Researcher: This site on a bacterial cytidine deaminase mixes charged side chains, small hydrophobic ones and exposed backbone. How does an antibody Fv satisfy all three?
Target: MDHDTLIEAARRAREHAYAPYSRFKVGAAVVTHDGRVFEGCNVENGSYGLSNCAERTALFTAIAAGCRPGDFAALAVIGDTPGPIAPCGACRQVMVELGGPALPVVLANLAGARQETTAAQLLPGAFRL
Starting design, heavy chain (HC) and light chain (LC): VH: QVQLKQSDAELVKPGASVKISCKASGYDDDRHLMHWVKQKPEQGLDWIGYILPAIDLTKYNEKFKDKVTLTADKSSSTASMHLNSLTSEDSAVYFCKRLGPDDSYWGQGTTLTVSS VL: DILMTQSHKFMSTSVGDRVSITCKASQDINNLSAWYQQKPGRSPKVLIYSASERVTGVPDRFTGSGSGTDFTLTISNVQSEDLTDYFCQQHDMFIDTFGVGTKLELK

The two are predicted to dock like this:
Amino acid sequence: MDHDTLIEAARRAREHAYAPYSRFKVGAAVVTHDGRVFEGCNVENGSYGLSNCAERTALFTAIAAGCRPGDFAALAVIGDTPGPIAPCGACRQVMVELGGPALPVVLANLAGARQETTAAQLLPGAFRL
Amino acid sequence: QVQLKQSDAELVKPGASVKISCKASGYDDDRHLMHWVKQKPEQGLDWIGYILPAIDLTKYNEKFKDKVTLTADKSSSTASMHLNSLTSEDSAVYFCKRLGPDDSYWGQGTTLTVSS
Amino acid sequence: DILMTQSHKFMSTSVGDRVSITCKASQDINNLSAWYQQKPGRSPKVLIYSASERVTGVPDRFTGSGSGTDFTLTISNVQSEDLTDYFCQQHDMFIDTFGVGTKLELK
């Protein structure tokens, strides 16, 4: 699978991040099996528990638009990090639930480094009911 | 059901430019990739590129990047392909296409004839 | 870049026969293969997606199989309207790669 377009969508979304407290901007993009693309960026809050990661923003936007678990073909995440960005634990849990354990995930930085993985590899032994 | 309607056949002279349009109707939003495909007589299908209208993001097959420019008008749900510096090698049927849940939706095709 | 190769540009058959059209991908594409039918003057129509899934309304005589690099479209009990062109495709949302096509002709 060619991930370049999804990474670029995530990069453009990163430019819209609201991150006044950390100044750390993250972008994400998710694509469905029928070719719909949904973008997200992190949105911080002064009460840090109310902040929302880019990955969750993208996935929640897709669900609000009518997507369902199982519809997602790939997710890209990009940030200004020395190597490919790492999602937080909450985002990894959401990726597994909405995208499934086999969801392809591409982690990138602004300098062209990338890592291809899956939701399951990011969160081994994810909680399941 | 999504329907893709393309503009009418074109007859143009070498060196001119042309615009081929593709209007989506039915269920439509600007988050679907719109692909473009070229078919010359008795030849296979040749992928040109796509546009993601929501963010105006394009990707081109390298062989077409100097020939083709893809644009989209979100307000009219219309994608357009601009071909420049036309030669007889550009004579073909051109299709717009997007993915559906379990197949693809294709426009009816636009025949471009480049002739002196 | 992935290449989709259909080794036979033409295949001859008779009405009522069984014919198989093959396609090879240059690298493993799992089950992400599709088969298209195109009649003269018409846009291509998908018959099979995800290697073996028949699109709603496509007759049961069309069967897709394979995974990885080798894919097959089988037409059982060939009808006269089936004597047309068939293309395999890599079914990727970011790249469309097609085989050159196989024309099915009357023997």

Modeller: Every structure and effect on binding here is computed, not measured. Numbering runs sequentially along each chain, with no antibody scheme.

Researcher: HC K59, in CDR-H2, forms a salt bridge with target D2. Will K59R engage the target more strongly?

Modeller: No, about as strongly, by prediction. Arginine keeps the bridge, so either positive side chain seems to serve. K59 stays.

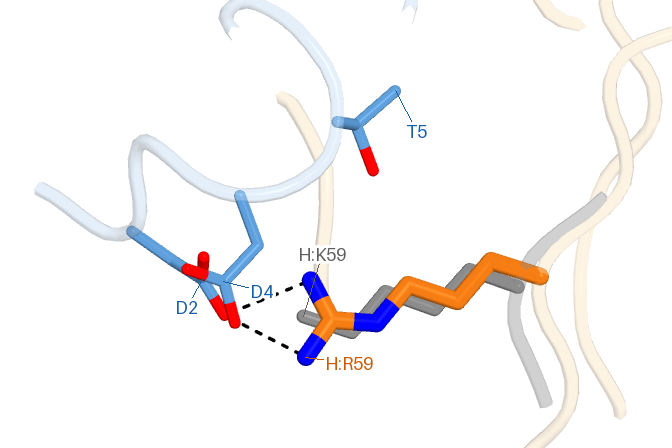
HC K59R near target D2, D4 and T5, with the old side chain gray, the new one orange and target residues blue. Here and below, any dashes link polar atoms that lie close in one sampled model; the discussion ignores those that don't recur across predictions.

Researcher: HC I55 rests against target A9, and its backbone hydrogen-bonds to target R12. How does I55E rate?

Modeller: It hurts predicted binding badly and is dropped. No reliable pose emerges, so contacts cannot explain why.

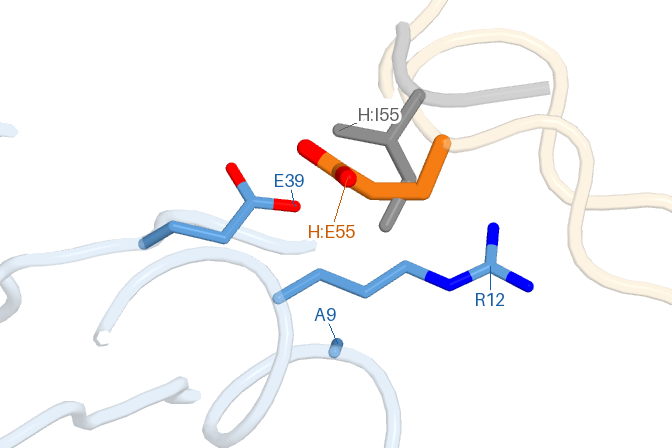
HC I55E near target A9, R12 and E39.

Researcher: LC F94, in CDR-L3, nestles against target D2, T5 and V31. Is F94H tighter or looser?

Modeller: Far looser in the prediction, with no dependable placement. A smaller, more polar ring probably covers this patch poorly. F94 stays.

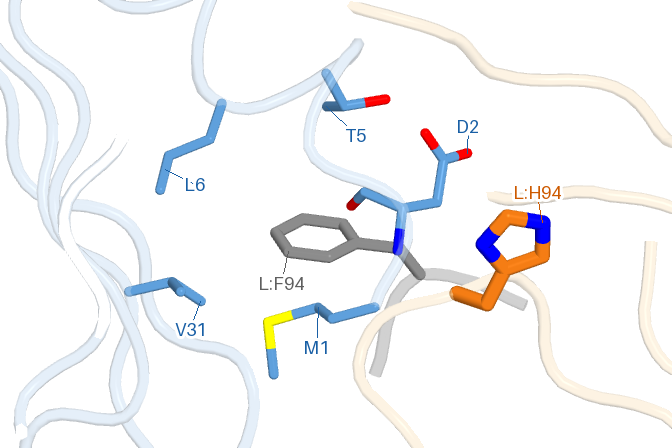
LC F94H laid onto the earlier pose, near target M1, D2, T5, L6 and V31.

Researcher: In CDR-H1, HC Y27 has no steady contact. HC R31 hydrogen-bonds to target V37's backbone, touches F38 and bridges to E39, while HC L33 pairs backbones with target G35. Does Y27W/R31Y/L33H at least match the working design?

Modeller: No, it is predicted to fall far short and is discarded. The pose is uncertain. Losing R31's charge may matter, but no swap can be blamed individually.

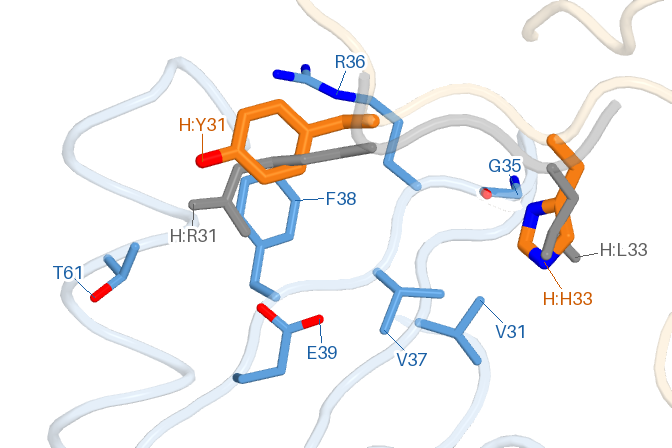
HC R31Y/L33H laid onto the earlier pose, near target G35, V37, F38 and E39.

Researcher: Will HC R31K alone, changing that partner of target V37, F38 and E39, strengthen binding?

Modeller: No, modelled binding weakens, so R31 stays. Lysine keeps the backbone pairing and F38 contact but loses the E39 bridge and the additional hydrogen bond to V37. Arginine's longer reach and branched tip apparently matter beyond its charge.

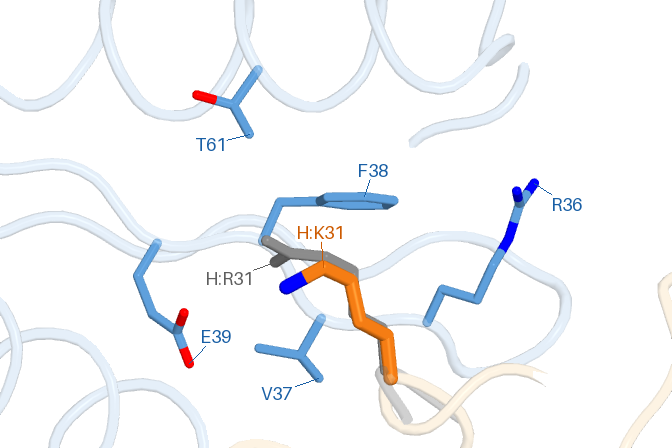
HC R31K near target V37, F38 and E39.

Researcher: HC H32 leans on target R36, HC I55 meets target A9 and R12, and LC M93 touches target V31 and A73. How does HC H32Y/I55E with LC M93P rate?

Modeller: It helps, by prediction, and becomes the working design. Y32 still lies against R36. E55 keeps the backbone bond and adds a salt bridge to R12, though it sits near the like-charged target E39. P93 touches target M1 and V31. Elsewhere, HC L57 picks up target A9 and LC I95 leaves target D2. I55E fares badly alone, so its effect seems to depend on context, and no single swap earns the credit.

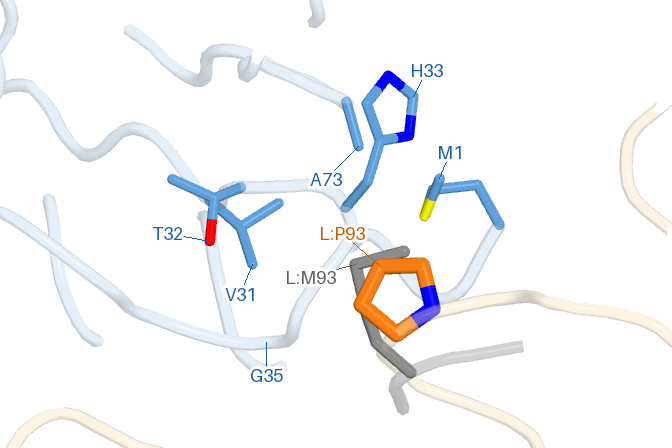
LC M93P near target M1, V31 and A73.

Researcher: HC D29 forms a salt bridge with target R36. Is D29N tighter or looser?

Modeller: Neither; predicted affinity is similar, and D29 stays. N29 has no steady contact and HC Y27 loses a hydrogen bond to R36, but HC D28 takes over the bridge, which probably compensates.

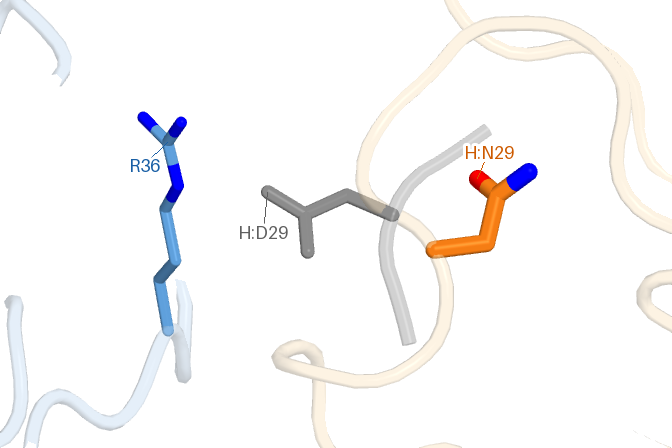
HC D29N near target R36.

Researcher: LC F94 now covers target M1, T5, L6 and V31. Does F94V hold level with the working design?

Modeller: No, it falls far below in the prediction, without a trustworthy pose. Together with the histidine result, this suggests the patch needs both bulk and hydrophobicity. F94 stays.

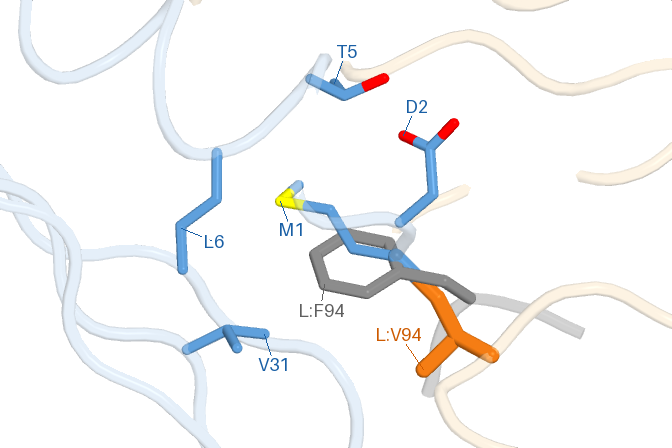
LC F94V near target M1, T5, L6 and V31.

Researcher: HC Y32 lies against target R36. Will Y32F grip more strongly?

Modeller: No, the computed grip is about the same. Phenylalanine keeps that contact, so the hydroxyl looks dispensable. Y32 is retained.

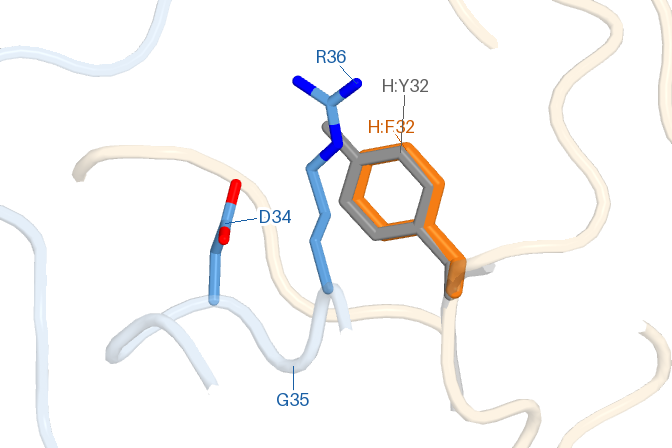
HC Y32F near target D34, G35 and R36.

Researcher: HC L33 sits against target G35 and pairs with its backbone. Does L33F help or hurt?

Modeller: It hurts greatly in the model, leaving no credible pose. A rigid ring may crowd the close approach that backbone pairing needs. L33 stays.

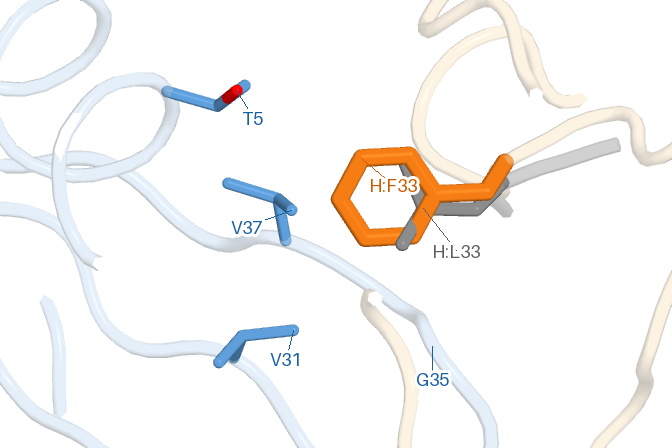
HC L33F near target T5, V31, G35 and V37.

Researcher: HC E55 bridges to target R12, HC K59 now rests on target D2, and HC L99, in CDR-H3, touches target D34. Is E55D/K59Y/L99N tighter or looser?

Modeller: Much looser, as predicted, and it is set aside. The candidate shortens an acid, removes a positive charge and makes a hydrophobic position polar. With no settled pose, these effects cannot be separated.

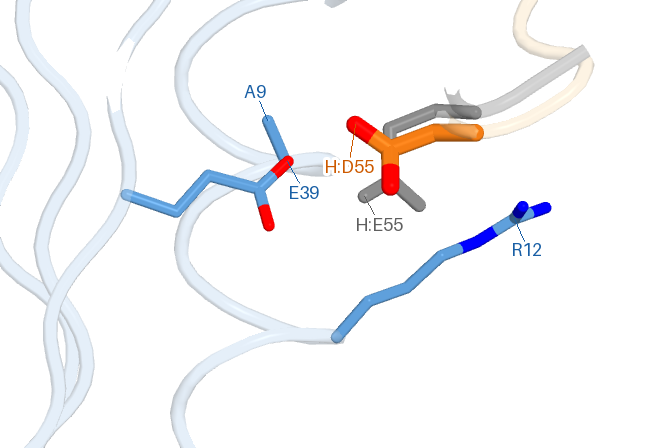
HC E55D near target A9, R12 and E39.

Researcher: HC P101, also in CDR-H3, only grazes target D34. Does P101K at least equal the working design?

Modeller: Yes, it is predicted to surpass it and is carried forward. Lysine lies along D34 and forms a salt bridge with target D71. Its length and charge probably suit these acidic loops.

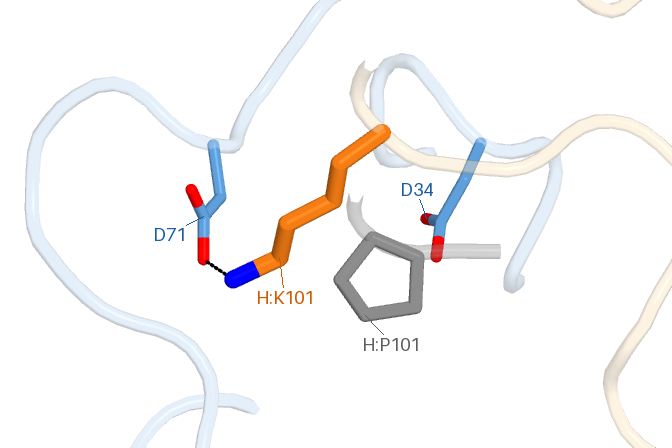
HC P101K near target D34 and D71.

Researcher: HC L99 also contacts target D34. Will L99K engage more strongly?

Modeller: No, less strongly in the model, so L99 stays. Lysine touches D34 without forming a salt bridge, and LC H91 loses its hydrogen bond to target H33's backbone. A nearby acid apparently does not repay a charge unless the geometry lets them pair.

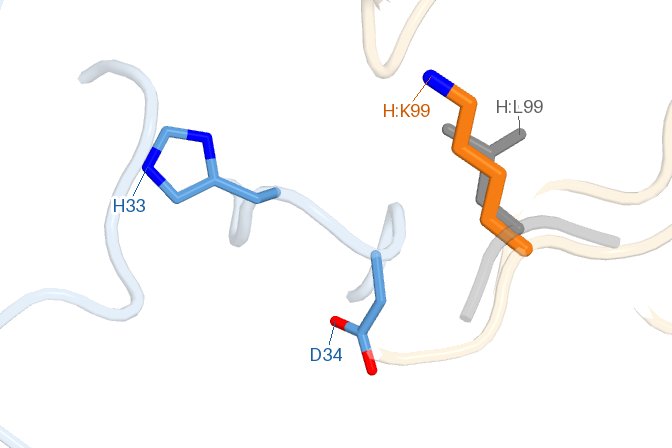
HC L99K near target H33 and D34.

Researcher: HC A54, in CDR-H2, has no steady target contact. How does A54K rate?

Modeller: It helps predicted binding and joins the working design. Lysine forms a salt bridge with target E39, and HC E55 stops pressing against that residue, though it remains close. The added charge may also ease repulsion between the acids.

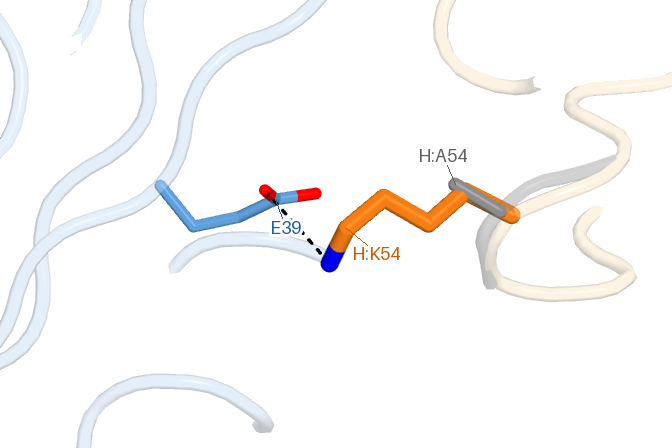
HC A54K near target E39.

Researcher: Which design comes out best overall?

Modeller: The one carrying HC H32Y/A54K/I55E/P101K and LC M93P. It is predicted to bind far better than the start, with a confidently modelled interface.
Final design: VH: QVQLKQSDAELVKPGASVKISCKASGYDDDRYLMHWVKQKPEQGLDWIGYILPKEDLTKYNEKFKDKVTLTADKSSSTASMHLNSLTSEDSAVYFCKRLGKDDSYWGQGTTLTVSS VL: DILMTQSHKFMSTSVGDRVSITCKASQDINNLSAWYQQKPGRSPKVLIYSASERVTGVPDRFTGSGSGTDFTLTISNVQSEDLTDYFCQQHDPFIDTFGVGTKLELK

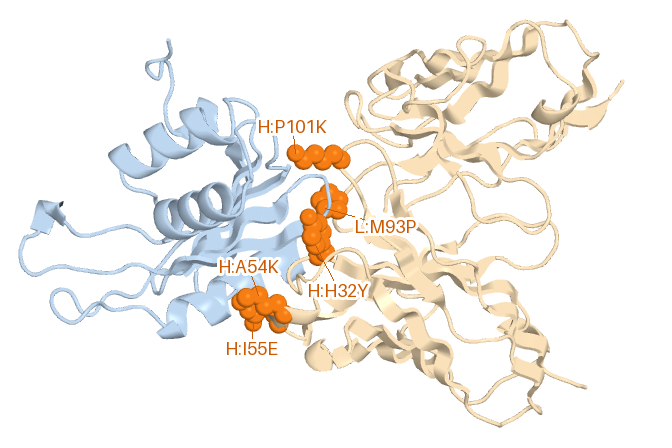
The final complex, with the target pale blue, the binder pale orange and side chains that differ from the start as orange spheres.

Researcher: What does this target want from a binder?

Modeller: The predictions favor backbone pairing with the target's G35 and V37, held by leucine at HC 33 and arginine at HC 31. They favor a large hydrophobic ring at LC 94 over the target's N-terminal region and V31, and leucine at HC 99. Target R36 suits an aromatic ring at HC 32 and an acid nearby.

Positive charges are favored where they reach a target acid: HC 31 and 54 to E39, HC 59 to D2 and D4, and HC 101 to D71. HC E55 pairs with target R12, but is supported only alongside its companion swaps.

The predictions argue against shrinking LC F94, putting a ring at HC 33, or using lysine at HC 31 or 99.